Mutating a nanobody against a NIPSNAP domain-containing protein

The target is a NIPSNAP domain-containing protein, and the sequence here may be just one domain of it. The site spans several helices and the neighboring beta strands.

Target sequence: MKLRILPGKTKEFYEAFAYAPKVFEAEKAAGIITGYSIMTSVNFEGPEKWDVMYVLHFKNMAVLDTSADLAEPIIAKVYGSPEKRAEVLRMRAESTEVVSSELVREIQLKPVP

Starting nanobody: QVQLVESGGGLVQAGGSLRLSCAASGSVGFLNPRGWYRQAPGKQRELVAAIEGPYGTFYADSVKGRFTLSRDNAKNTVYLQMNSLKPEDTAVYYCNVQGRGNYWGQGTQVTVSS

This is the structural model for those sequences.
Amino acid sequence: MKLRILPGKTKEFYEAFAYAPKVFEAEKAAGIITGYSIMTSVNFEGPEKWDVMYVLHFKNMAVLDTSADLAEPIIAKVYGSPEKRAEVLRMRAESTEVVSSELVREIQLKPVP
Amino acid sequence: QVQLVESGGGLVQAGGSLRLSCAASGSVGFLNPRGWYRQAPGKQRELVAAIEGPYGTFYADSVKGRFTLSRDNAKNTVYLQMNSLKPEDTAVYYCNVQGRGNYWGQGTQVTVSS
Repeated sequence: MKLRILPGKTKEFYEAFAYAPKVFEAEKAAGIITGYSIMTSVNFEGPEKWDVMYVLHFKNMAVLDTSADLAEPIIAKVYGSPEKRAEVLRMRAESTEVVSSELVREIQLKPVP
Repeated sequence: QVQLVESGGGLVQAGGSLRLSCAASGSVGFLNPRGWYRQAPGKQRELVAAIEGPYGTFYADSVKGRFTLSRDNAKNTVYLQMNSLKPEDTAVYYCNVQGRGNYWGQGTQVTVSS
């Protein structure tokens, strides 16, 4: 997921996005994801600017059909209340654009002899 | 361009069930955040339920335990299963998908009679 922070919304974005590490650690502990990374651009030269990228690792494609439902009770506990979660979701929606959401597969390549 | 096709609304008696669907096409995939909002006559639009790709689902407190989001990733479609419907659930329900802007469906009327 590649995100662009809207002009003047940097503080709001990071206040809302601060919950992401807690959510991802809880999902990892529950076995929903096998790992994650959160990154910023150091030197951007691509066709479309983005500010924050995060990657979630899943065991297989079948997990993606049910992962959100399996994660719901875990995420609810991280936020503590539905009101807090709704506030955070609104802050993210009002502070960012989704530049891309991509599904990728890691491949292993052998060196050419 | 993003295109949203909503269906599944209608008239139902209190205690009944309906299932809404929203199929997305164009420059968004199944990982883009999406959800359902509703607007009753004379009220502001409110978030009902949302799914943010693989991160989990959100439910408004007024619908939690009665409504369930699910999805079919191959069809780029989300469903809202609405059970134990109450007259206060009467509203126009809107699908929303988040990309390089907010995309909205045309709305589908849900009417729950007592």

Residues are numbered sequentially along each chain, not by an antibody scheme. All structures and effects described here come from computation, and none was measured in an experiment. Each variant is made from the best design so far, called the template, and compared with it.

1. What happens if T57H puts a histidine in the binder's CDR2 loop? Prediction: the modelled interaction is essentially unchanged. H57 keeps the backbone hydrogen bond that threonine makes to target R85, adds packing against target A68 and D69, and hydrogen bonds to D69. Meanwhile, binder I51 leaves target A68, and binder Y55 loses its hydrogen bond to target Y54. Gains and losses seem to cancel, and the template stays.

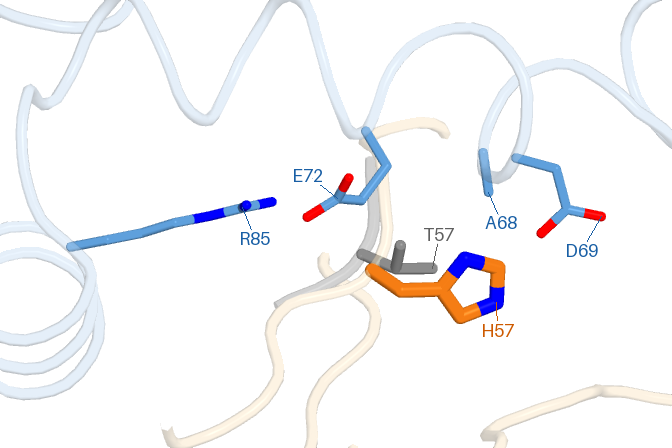
T57H near target A68, D69, E72 and R85, with the old side chain gray, the new one orange and target residues blue. Throughout, dashed lines are the polar contacts of just the one model drawn; the text goes by what most predictions agree on, which may be fewer bonds.

2. How does P33A, in CDR1, affect the interaction? Prediction: it is computed to be highly unfavorable. The proline rests against target V98, whereas the alanine variant cannot be placed reliably on the target. Alanine is smaller and frees the backbone, so both packing and loop shape may suffer. P33 is retained.

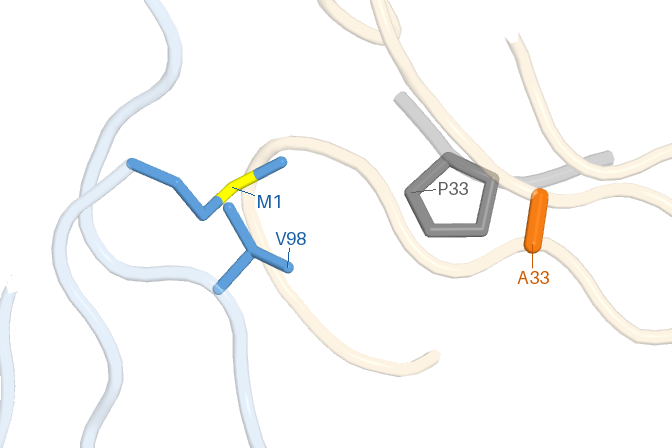
P33A beside target M1 and V98.

3. What does F58D do by trading a ring for an acid in CDR2? Prediction: the modelled interaction gets much weaker. F58 lies along a target helix, touching P82, R85, A86 and L89, and with aspartate no dependable complex emerges. Despite the arginine, this largely nonpolar patch probably suits a short, charged side chain poorly. The mutation is dropped.

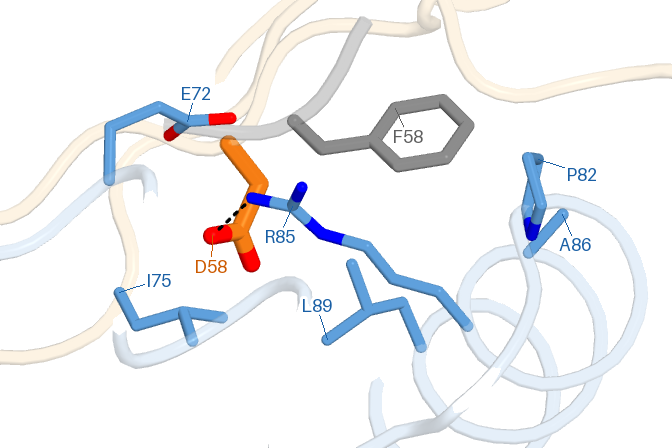
F58D with target P82, R85, A86 and L89.

4. What if G99R gives a CDR3 glycine a long, basic side chain? Prediction: the mutation is computed to be unfavorable. G99 forms a backbone-to-backbone hydrogen bond with V98 in a target strand. The variant's position is uncertain, but such a close approach may leave little room for arginine. The template keeps glycine.

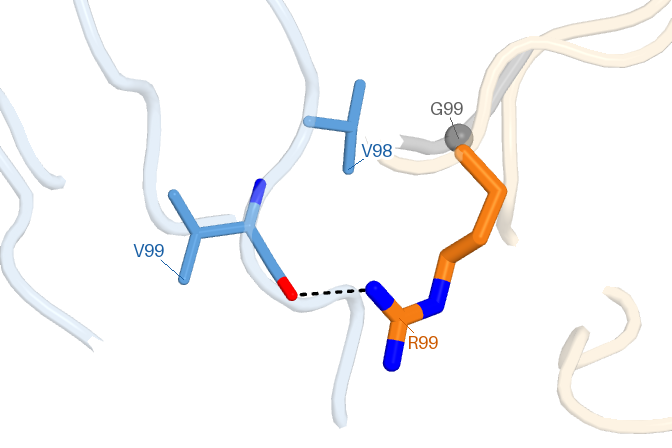
G99R next to target V98 and V99.

5. How about Q98E, an amide-to-acid exchange next door in CDR3? Prediction: a far weaker modelled interaction results. Binder Q98 packs against target A93, while the glutamate variant has no well-defined placement. The two side chains are nearly alike in shape, which points to the new charge or the lost hydrogen bond donor. Glutamine stays.

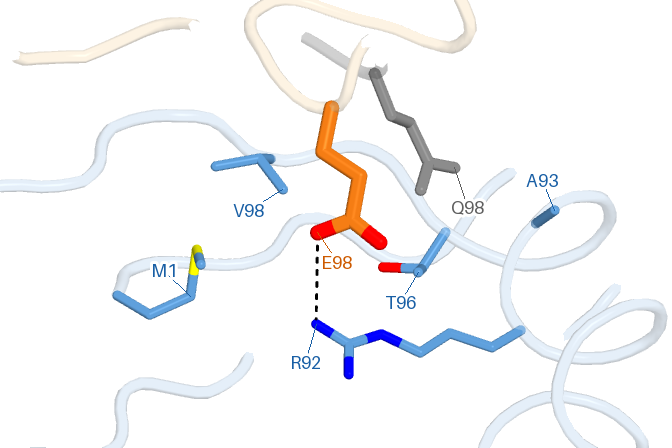
Q98E among target R92, A93, T96 and V98.

6. What follows when Y55F removes a hydroxyl from CDR2? Prediction: the modelled interaction gets stronger. Tyrosine touches target F24, Y54 and L56 and hydrogen bonds to Y54. Phenylalanine gives up that bond and the L56 contact, but nestles among target F17, A20, V23, F24, Y54 and R92, with a backbone hydrogen bond to R85. Binder P54 also exchanges target F58 for F24 and Y54. Without a polar tip to satisfy, the ring apparently settles more fully into a hydrophobic pocket. This variant becomes the template.

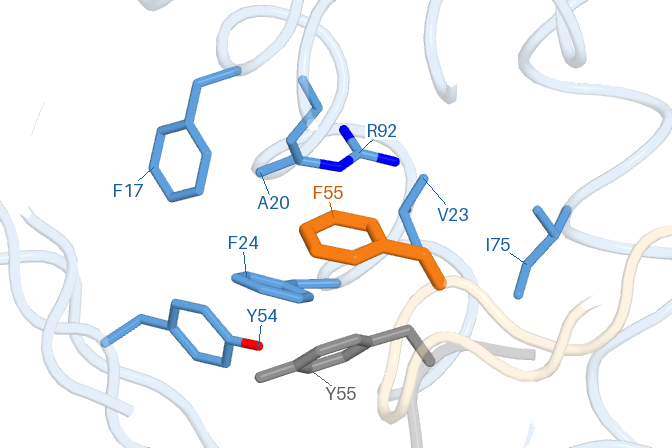
Y55F amid target F17, A20, V23, F24, Y54 and R92.

7. What is the effect of a phenylalanine in CDR1, through N32F? Prediction: it weakens the modelled interaction. N32 only grazes target V98 and S101, and the ring packs against both. Binder L31 loses its contact with target S101, while binder E52 gains one with L89. These contacts do not clearly explain the decline, and the mutation is set aside.

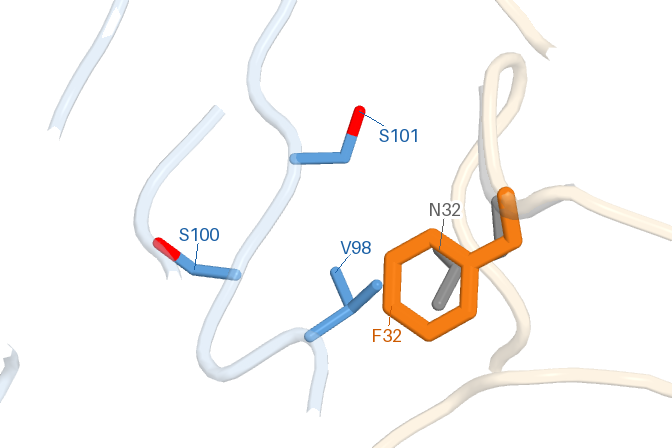
N32F beside target V98, S100 and S101.

8. How do G56F in CDR2 and R100I in CDR3 fare together? Prediction: the pair is computed to be unfavorable. F56 packs against target I75, which glycine hardly reaches. Isoleucine, however, merely brushes the target, forfeiting arginine's salt bridge to E48 and hydrogen bond to the V99 backbone. The binder also shifts. The lost polar links are a plausible cost, but neither mutation is tested alone, and neither is kept.

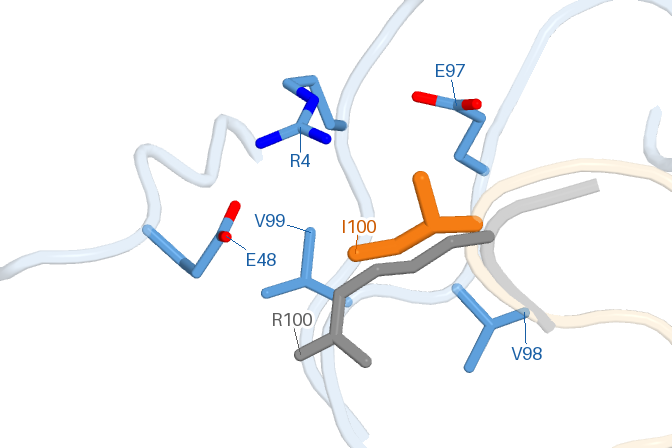
R100I with target R4, E48, E97, V98 and V99.

9. What comes of combining F55E in CDR2 with N102M in CDR3? Prediction: the modelled interaction weakens sharply. In the template, F55 fills the pocket around target F17, F24 and Y54, while N102 scarcely meets target A93. The variant yields no trustworthy arrangement. A charge in that pocket is the likelier culprit, although methionine may contribute. The template is unchanged.

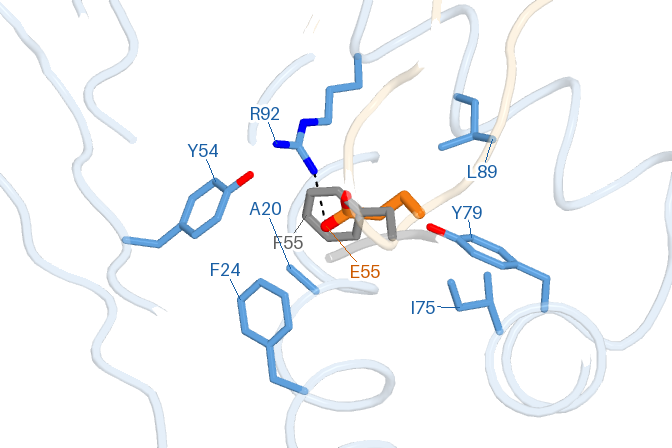
F55E with target A20, F24, Y54, L89 and R92.

10. What if E52F and P54F bring two more rings into CDR2? Prediction: the combination is computed to be favorable. Position 52 gives up a salt bridge to target R92 and now packs against L89, R92 and A93. Where P54 touches target F24, Y54 and L56, F54 reaches E27, I32, L56, F58, S67 and A68. The binder shifts, gaining hydrogen bonds from its T57 to target E72 and from its F55 backbone to target Y79, while T57 lets go of R85. Broader nonpolar burial probably outweighs the salt bridge, though the credit cannot be divided. Both mutations enter the template.

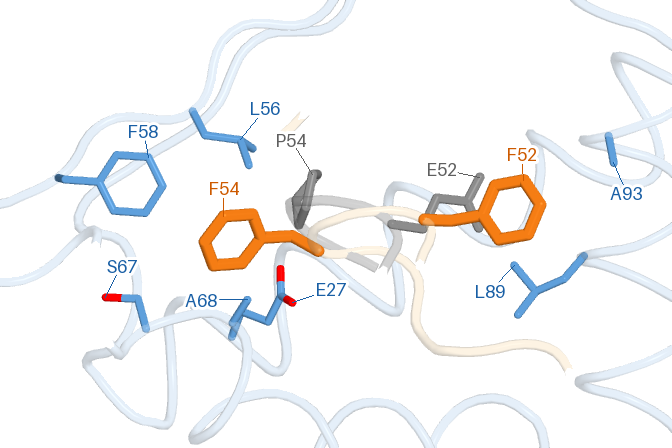
P54F and E52F among target E27, L56, F58, S67, L89 and A93.

11. How does this template respond to L31F with N32F in CDR1? Prediction: its modelled interaction becomes weaker. Position 31 makes only glancing contact before and after. F32 lies against target V98, S100 and S101, but lacks the hydrogen bond that N32 now makes to S101. Some hydrogen bonds appear elsewhere, while binder R71 loses a salt bridge to target D69. This variant alone cannot assign the blame, and the pair is discarded.

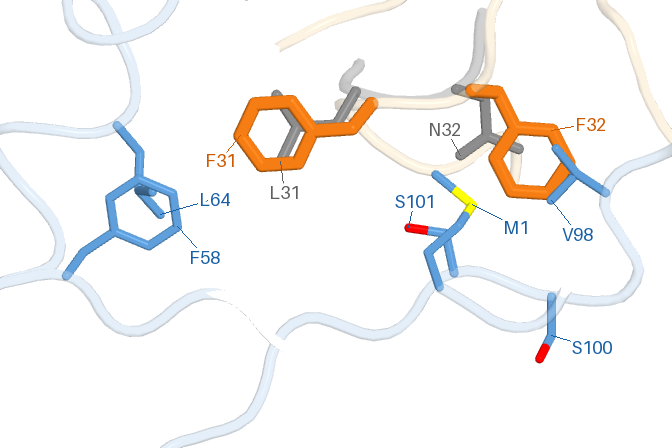
N32F and L31F near target M1, L64, V98, S100 and S101.

12. What does L31F do by itself? Prediction: it is computed to be about neutral. Leucine just skims target M1, whereas phenylalanine rests on L64, and binder F54 loses touch with target I32. This looks like an even trade, so L31 stays.

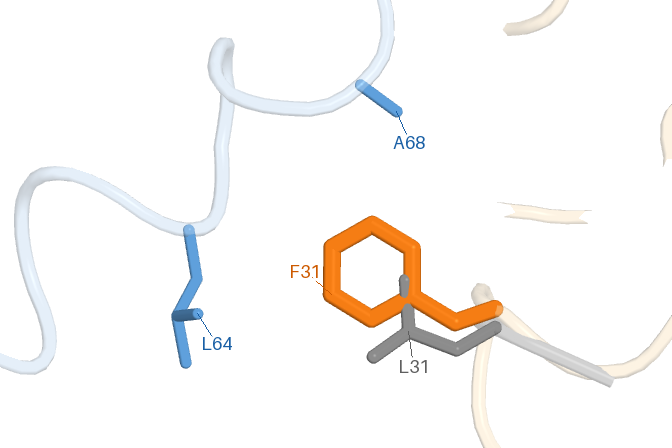
L31F next to target L64 and A68.

13. What about F30L in CDR1 together with F55Y, which restores the CDR2 hydroxyl? Prediction: the modelled interaction loses strength. The faint contact of position 30 with target L64 disappears. Y55 hydrogen bonds to the target A16 backbone and stays in the pocket, touching L89 in place of Y54. Binder R71 and N73 lose their polar links to target D69 and D65. The result agrees with the earlier preference for F55, but F30L may share responsibility. Neither is adopted.

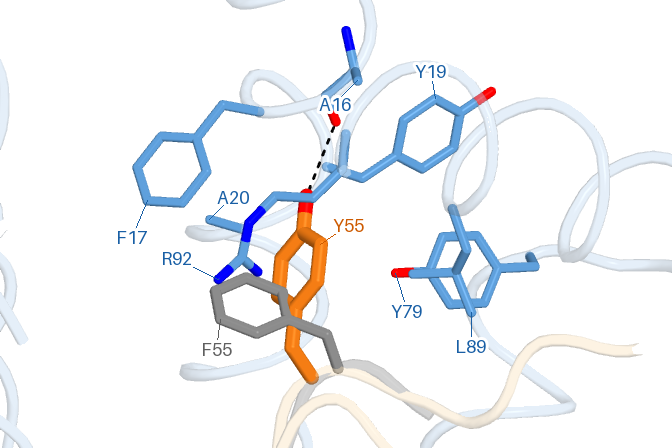
F55Y among target A16, F17, A20, Y79, L89 and R92.

14. How does N32F alone behave in the present template? Prediction: it is computed to be unfavorable. The hydrogen bond to target S101 gives way to packing against V98 and S101. Since L31F alone is neutral, N32F likely accounts for the decline in variant 11. Asparagine remains.

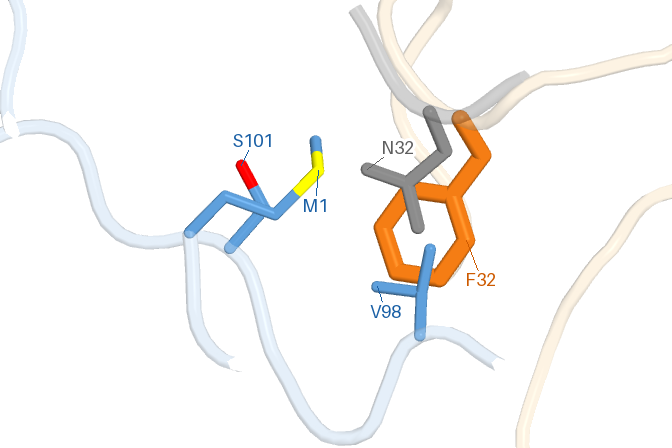
N32F with target M1, V98 and S101.

15. What happens when F58P places a proline in CDR2? Prediction: the modelled interaction strengthens. F58 covers target A86, L89 and R90, while proline sits against R85 and L89. Binder Y37, in the framework, now reaches target R90 and A93, and binder N32 adds packing with V98, although F52, F54 and F55 each lose a contact. Unlike aspartate, proline keeps this position nonpolar, and its compact ring may let the framework come closer. This variant takes over as the template.

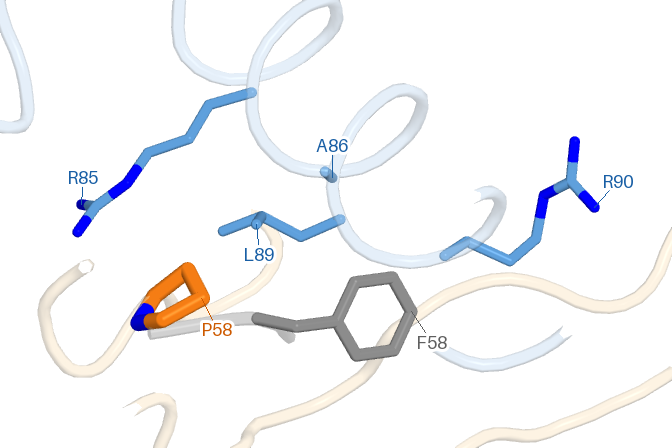
F58P beside target R85, A86, L89 and R90.

16. With that proline in place, what does N32F do? Prediction: the modelled interaction gets much weaker. N32 both touches target V98 and hydrogen bonds to S101, whereas F32 offers only packing, against V98, S100 and S101. Farther away, binder L47 loses target L89, and binder F54 loses E27 and I32. Because N32F is also unfavorable in variant 7, with no hydrogen bond to lose, its bulk may disturb how the binder sits. The mutation is rejected.

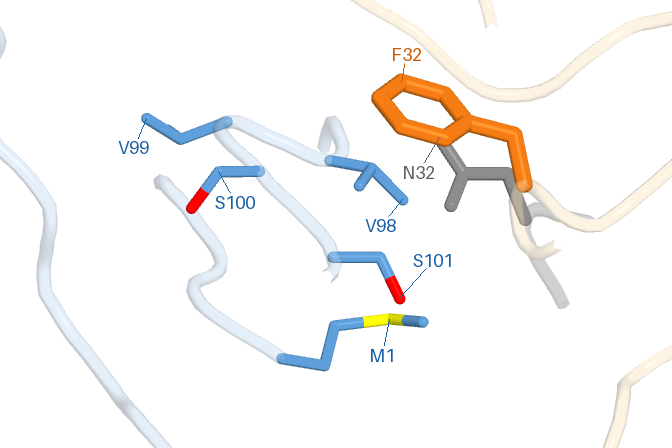
N32F near target V98, V99, S100 and S101.

The best design overall is variant 15, which carries E52F, P54F, Y55F and F58P. Its interface is predicted with confidence, and its modelled interaction is far stronger than that of the starting nanobody.

Final sequence: QVQLVESGGGLVQAGGSLRLSCAASGSVGFLNPRGWYRQAPGKQRELVAAIFGFFGTPYADSVKGRFTLSRDNAKNTVYLQMNSLKPEDTAVYYCNVQGRGNYWGQGTQVTVSS

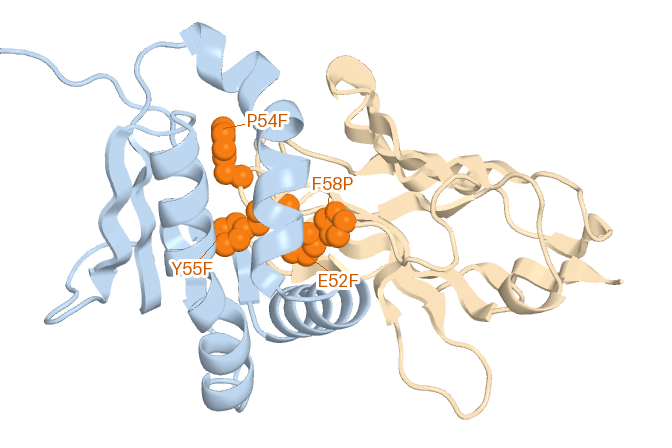
The final complex, with the target pale blue, the binder pale orange and the side chains that differ from the start as orange spheres.

What, then, does this target want from a binder? The predictions favor a hydrophobic CDR2. That means phenylalanine at 55 for the pocket lined by target F17, F24 and Y54, the pair F52 and F54 against target L89 and the L56 region, and a compact, nonpolar proline at 58. Around this core they favor keeping polar links: binder N32 to target S101, binder Q98 to the backbone of target A93 and T96, and probably binder R100 to target E48. Framework residues Y37, L47 and W104 add packing along the target's helix.

The predictions argue against acids at binder positions 58, 98 and probably 55, against replacing P33 with alanine or G99 with arginine, and against phenylalanine at 32. A ring that gains contacts locally can still weaken the modelled interaction as a whole.